Designing a nanobody against the small subunit of exodeoxyribonuclease 7

A lone arginine stands at the end of a helix in the small subunit of bacterial exodeoxyribonuclease 7, our target. Around it lie many acidic side chains and a few hydrophobic ones. Every structure and binding effect described here is predicted by computation, and none is measured.

The target sequence is: MNKKLKITDEIKKLSFEEALSELEQIVENLERGDIELEDSISIYEKGVILKAHCEDKLKTAKMKIDKIISHPDGDFSSEPLDEI

The starting nanobody is: EVQLLESGGGLVQPGGSLRLSCAASGRTSRLRTMGWFRQAPGKGREFVATISLIGGSTYYGDSVKGRFTISRDNSKNTAYLQMNSLRAEDTAVYYCAAINISGPKSTSPSLYRYWGQGTQVTVSS

Computed backbone of the complex, before any changes:
Amino acid sequence: MNKKLKITDEIKKLSFEEALSELEQIVENLERGDIELEDSISIYEKGVILKAHCEDKLKTAKMKIDKIISHPDGDFSSEPLDEI
Amino acid sequence: EVQLLESGGGLVQPGGSLRLSCAASGRTSRLRTMGWFRQAPGKGREFVATISLIGGSTYYGDSVKGRFTISRDNSKNTAYLQMNSLRAEDTAVYYCAAINISGPKSTSPSLYRYWGQGTQVTVSS
């Protein structure tokens, strides 16, 4: 993932489950409503980066599933299995 | 819940050094950032330093940069603040703070969810 918001080495090290857990913590902090606006913007931007990281992990998992489906010739399905 | 316990405060002469410790206990596996704030009498809480528990990156307030060093020992769930070249204006109650969000660029106390009770640092001749 390489968009306007740069992914840090720290975020790249997170597993899907770790990134999702941190994203959930960001949502909880934003929902409390006691965070100053600039801090809210900062952690929201972090959440966008974490979401993109989770999506990349899911895309990789989908590619692995597509390879498995394509391996047994004759009854291969090419339908994508991506859900978030 | 996470509980934070500070130690290492005390009385020191100008130019001296102290090392503060903050031990985290409870549900610490989700902690991502630890740091220090301080509050002098009659003033609000001032940002001192933070450290990422994931990548070890650090950030310092302008008034302490070059004199204070934050570090961590993840195996002990402990953050340290080495304070060198202390001045009278460093006199304050020092609070440990923590949050479950990585990448600690915020200097605002309101972002931090877990707080210790504070340890007094007094710099006086």

Numbering runs sequentially along each chain, with no antibody scheme. Each trial mutates the best binder so far, called the parent sequence. The starting design has no reliable pose on the target.

The first trial combines R32→Q in CDR1 with N100→G and I101→L in CDR3, and the variant is predicted to bind worse than the parent sequence. Neither has a dependable pose, so contacts cannot explain the difference.

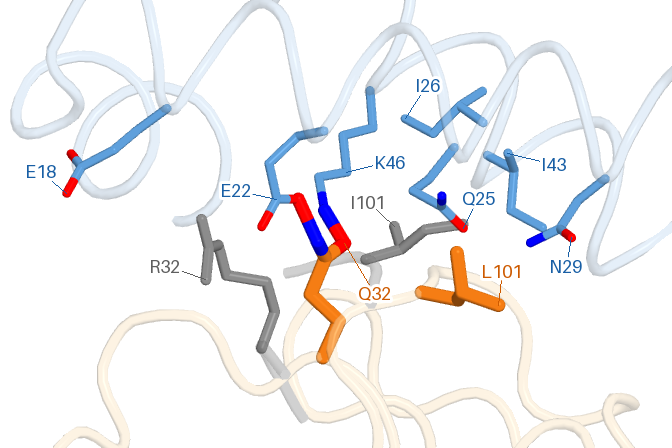
I101→L and R32→Q near target E22, Q25 and I43, with old side chains gray, new ones orange and target residues blue. Here and below, any dashes link polar atoms that lie close in one sampled model; the description keeps to bonds found in a majority of the models.

The CDR3 variant S108→R, S110→R and L111→I is seemingly a stronger binder in the model. A pose emerges: binder R108 forms salt bridges with target E38 and D39, R110 hydrogen-bonds through its backbone to target R32, and I111 grazes target I35 and I43. Added positive charge plausibly suits this acidic surface. All three mutations are carried forward.

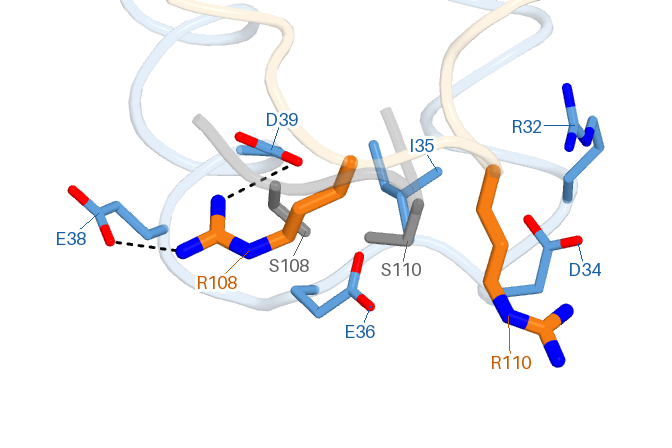
S110→R and S108→R beside target R32, E36, E38 and D39.

For N100→G alone, we'd expect stronger binding than the parent sequence's. The asparagine rested against target Q25, which glycine only brushes, while binder R30 gains a backbone hydrogen bond to that glutamine. Removing the side chain may let the loops settle closer. The glycine stays.

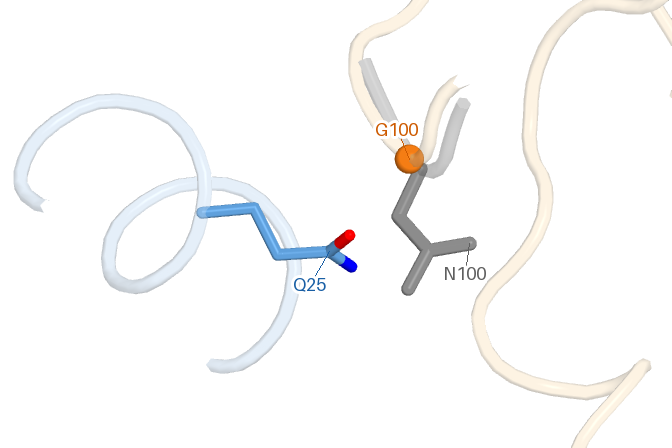
N100→G next to target Q25.

With G100→T, R108→Y and Y114→Q, the binder is expected to bind much less tightly. No reliable pose remains. Tyrosine cannot reproduce the salt bridges to target E38 and D39, and threonine puts bulk back at binder position 100, so either could be responsible.

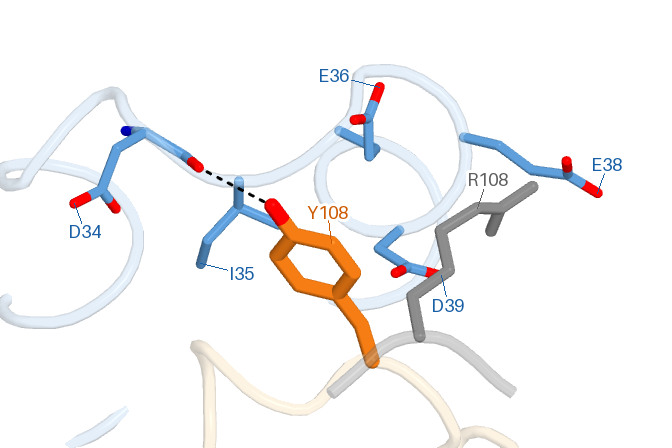
R108→Y beside target E36, E38 and D39.

Together, G103→D, S106→D and I111→Y make predicted binding far weaker, and the pose is lost. In the parent sequence, binder S106 hydrogen-bonds to target D39, and I111 lies against target D39 and I43. An aspartate at 106 may be repelled there, and the tyrosine may not fit.

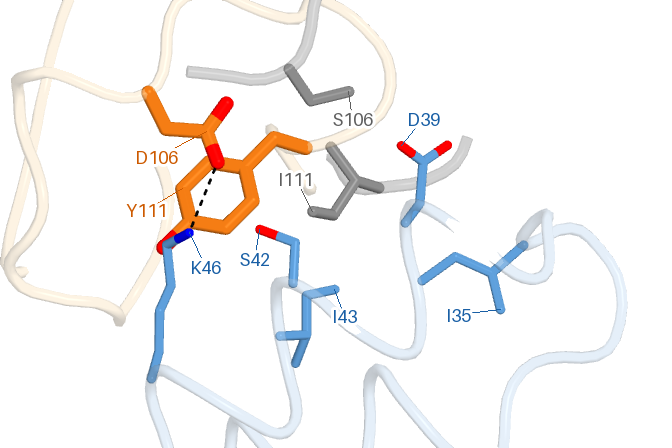
I111→Y and S106→D near target I35, D39 and I43.

Next come I54→R and G55→E in CDR2, with G103→L in CDR3, and computed affinity improves. Binder I54 lay against target E10, K13 and L14. Arginine keeps the L14 contact and adds a salt bridge to target E18. Binder L103 gives target I43 a hydrophobic partner, while E55 makes no lasting contact. These gains apparently outweigh lost hydrogen bonds, including those to target E10, and the variant becomes the parent sequence.

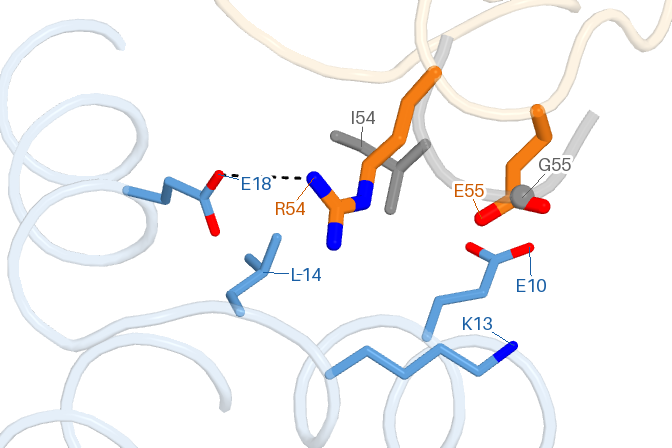
I54→R and G55→E with target E10, K13, L14 and E18.

Relative to this parent sequence, the variant with I101→Y, S102→H and R113→P is predicted to bind worse. Yet the tyrosine extends to target I43 and K46, the histidine reaches target E10, and proline removes a positive charge near target R32. The backbone bond from binder position 102 to target E22 disappears and binder R30 changes partners, but the contacts give no clear cause.

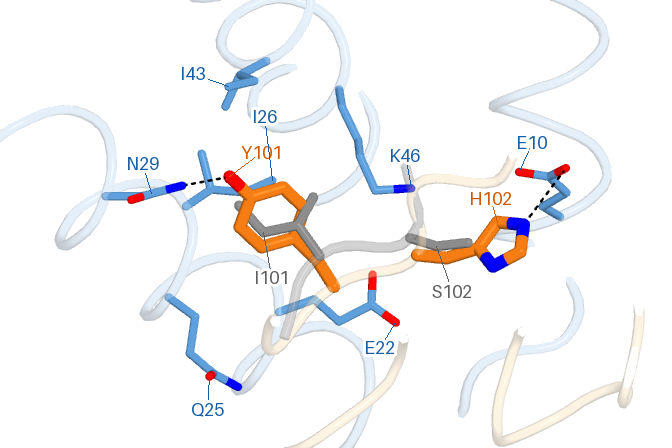
I101→Y and S102→H among target E10, E22, N29, I43 and K46.

The variant carrying I101→L, L103→M and R110→K is, as modelled, a much weaker binder. Leucine at 101 reaches target I43 but gives up Q25 and N29, while methionine keeps its predecessor's contact with I43. Lysine loses the arginine's hydrogen bond to the backbone of target D34 and only skims I35. Even conservative swaps seem able to loosen the fit.

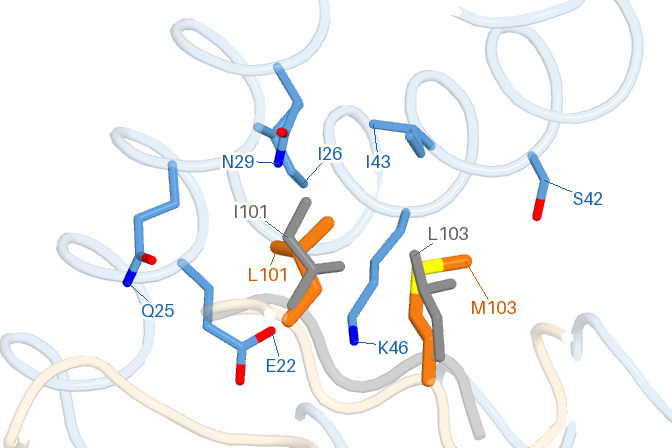
I101→L and L103→M facing target Q25, I26, N29 and I43.

For R30→T, I101→V and Y112→E, we'd expect far weaker binding, and no dependable pose is found. Threonine cannot replace the salt bridge from binder R30 to target E24, valine offers less surface to target I26, and glutamate adds negative charge against an acidic target. Any of these may contribute.

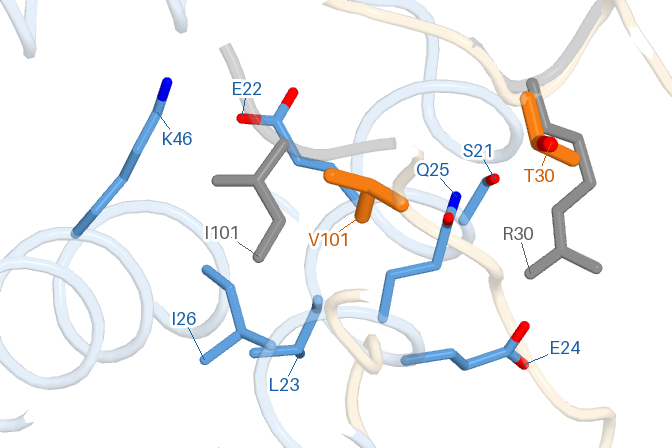
I101→V and R30→T, overlaid on the parent pose, near target S21, E24 and I26.

With R110→L, Y112→V and R113→F, the binder is expected to hold much less tightly. The pose again becomes uncertain. Two positive charges go at once, and the leucine side chain cannot hydrogen-bond to the backbone of target D34 as binder R110 does.

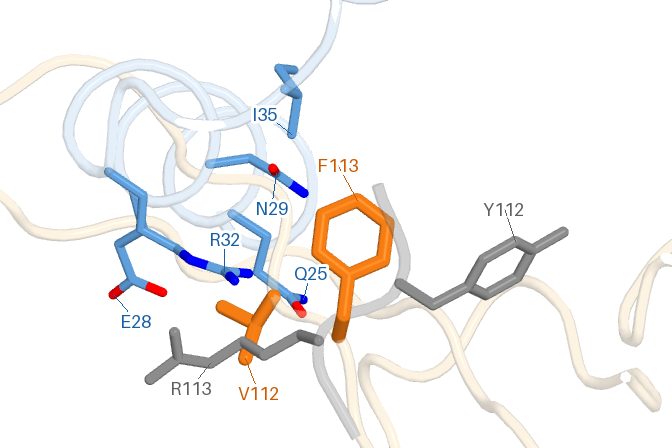
R113→F and Y112→V, overlaid on the parent pose, near target N29 and R32.

The combination R30→K, R54→K and I111→L makes predicted binding weaker. Binder K54 still pairs with target E18, but K30 loses the arginine's bonds to target S21 and E24, and L111 no longer rests on target I35 and D39. Net charge is unchanged, which suggests that shape and hydrogen bonding matter too.

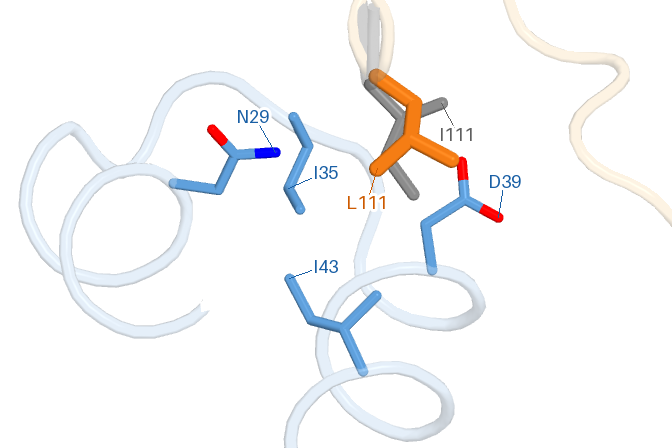
I111→L with target N29, I35, D39 and I43.

After R32→K, R108→A and Y112→L, computed affinity drops sharply, and the pose cannot be trusted. Lysine might preserve the salt bridge from binder R32 to target E22, but alanine has nothing to offer target E38 and D39, making it a likely contributor.

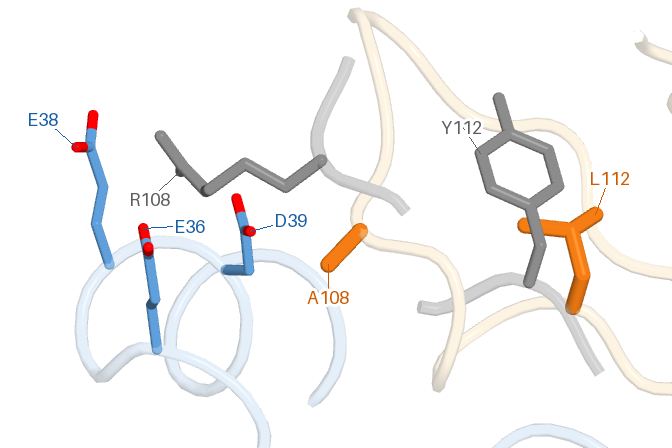
R108→A and Y112→L, shown with target E36, E38 and D39.

Compared with the parent sequence, the variant with G100→Q, S102→T and R108→Y is predicted to bind far worse. There is no reliable pose. Binder G100 and S102 use their backbones to bond to the target, the first to Q25 and the second to E22 and K46. Larger side chains could disturb that approach, and the salt bridges of binder R108 are also forfeited.

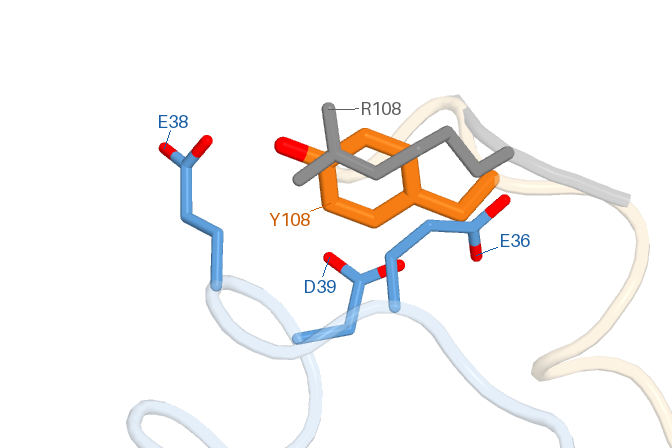
R108→Y, overlaid on the parent pose, beside target E36, E38 and D39.

The R30→S, G100→Q and R108→S variant looks a much weaker binder in the model, without a settled pose. Serine has neither the reach nor the charge to pair with target E24, E38 or D39. Every replacement of binder R108 so far accompanies a lost pose, though always alongside other mutations.

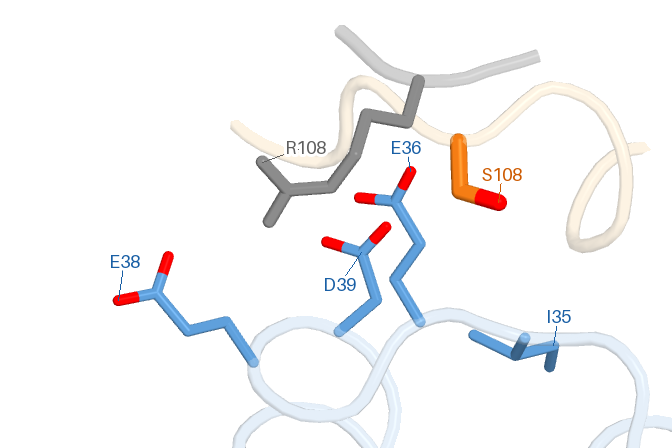
R108→S near target I35, E36, E38 and D39.

For M34→R in CDR1, with I99→L and S106→L in CDR3, we'd expect stronger binding. Positions 34 and 106 of the binder make no steady contact before or after, and 99 still just brushes target N29, so the effect is probably indirect. Binder I101 now lies against target I43 and L103 against target S42, and binder R32 bonds to the backbone of target E18, although binder R30 lets go of target S21 and E24. All three mutations are kept.

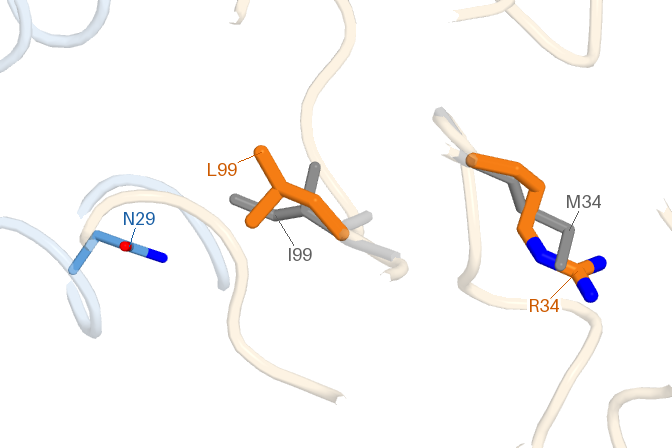
I99→L and M34→R, shown with target N29.

With R30→P, R54→K and L99→E, the binder is expected to bind less tightly. Proline still touches target Q25 but loses the backbone hydrogen bond to it. Lysine keeps the salt bridge to target E18 but not the bond to the backbone of target K13, and glutamate only grazes target N29 and R32. The lost bonds may outweigh new ones made by the backbone of binder I111.

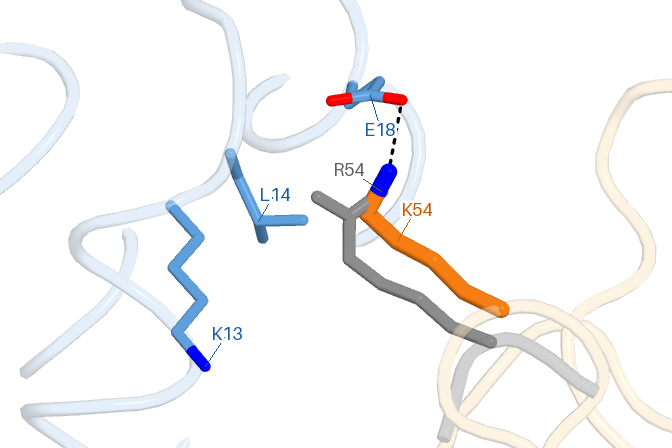
R54→K beside target K13, L14 and E18.

On its own, I111→L makes predicted binding weaker. Leucine stays against target D39 but leaves I35, while binder I101 loses target I43 and R110 loses target I35. Since the two side chains are isomers, the likely cause is shape: isoleucine branches nearer the backbone and seems to fit this patch better.

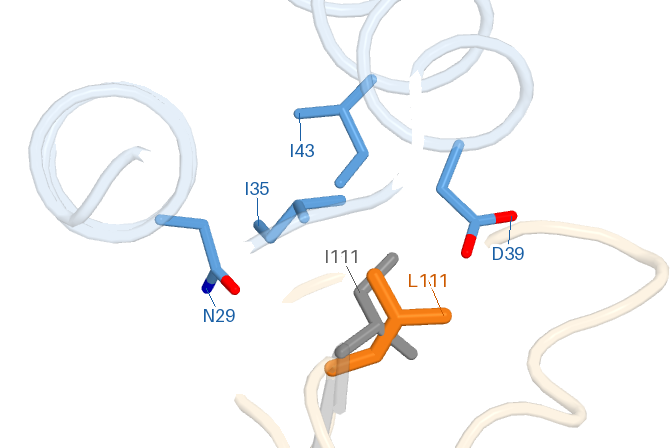
I111→L facing target N29, I35, D39 and I43.

Following R32→Y, R54→K and G100→L, computed affinity falls steeply, leaving no dependable pose. Tyrosine cannot form the salt bridge from binder R32 to target E22, and leucine may crowd target Q25. Lysine at binder position 54 is compatible with a pose in earlier trials, so suspicion falls more on the other two.

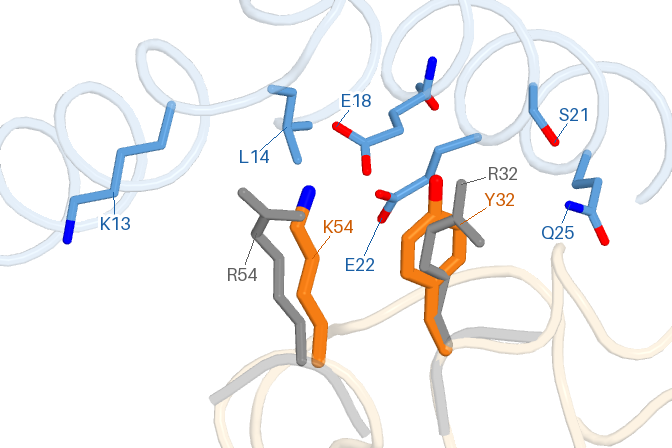
R54→K and R32→Y, overlaid on the parent pose, near target K13, E18 and E22.

Relative to the parent sequence, the variant with R110→Y alone is predicted to bind far worse. The arginine simply rests on target I35, whereas tyrosine keeps that contact and adds hydrogen bonds to target R32, E36 and D39. Meanwhile binder I111 loses target I35, I101 loses target I43, and a positive charge is gone. The new bonds apparently fail to repay those losses, so a residue with more contacts need not improve predicted binding.

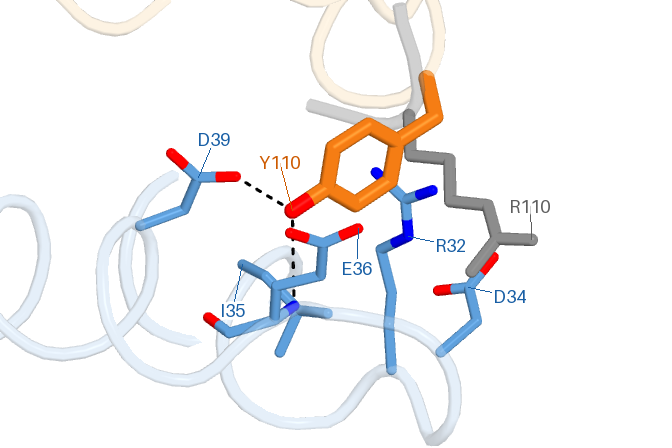
R110→Y among target R32, D34, I35, E36 and D39.

The best design overall is the one formed by M34→R, I99→L and S106→L, which also inherits I54→R, G55→E, N100→G, G103→L, S108→R, S110→R and L111→I. It has a confidently modelled interface and is predicted to bind far better than the start.

Its sequence is: EVQLLESGGGLVQPGGSLRLSCAASGRTSRLRTRGWFRQAPGKGREFVATISLREGSTYYGDSVKGRFTISRDNSKNTAYLQMNSLRAEDTAVYYCAALGISLPKLTRPRIYRYWGQGTQVTVSS

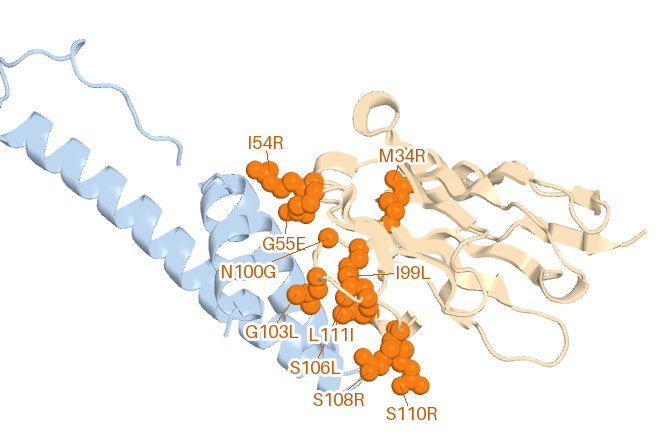
The final complex, with the target pale blue, the binder pale orange and side chains that differ from the start as orange spheres.

Against this target, the predictions favor arginines facing the acidic surface: binder R108 at target E38 and D39, R54 at target E18, and R32 at target E22. They also favor arginine at binder position 110, over target I35, a preference supported by a single mutation. Between these charges, they favor well-fitted aliphatic side chains, with binder I101 on target I26 and I43, L103 on target I43, and I111 on target I35. Glycine at binder position 100 appears to allow a close approach to target Q25, joined by backbone hydrogen bonds from binder R30 and S102.

The predictions argue against leucine at binder position 111 and tyrosine at 110. Less directly, since these mutations come in groups, they argue against removing the other interface arginines or trading them for lysine, enlarging position 100, and adding acidic side chains to CDR3.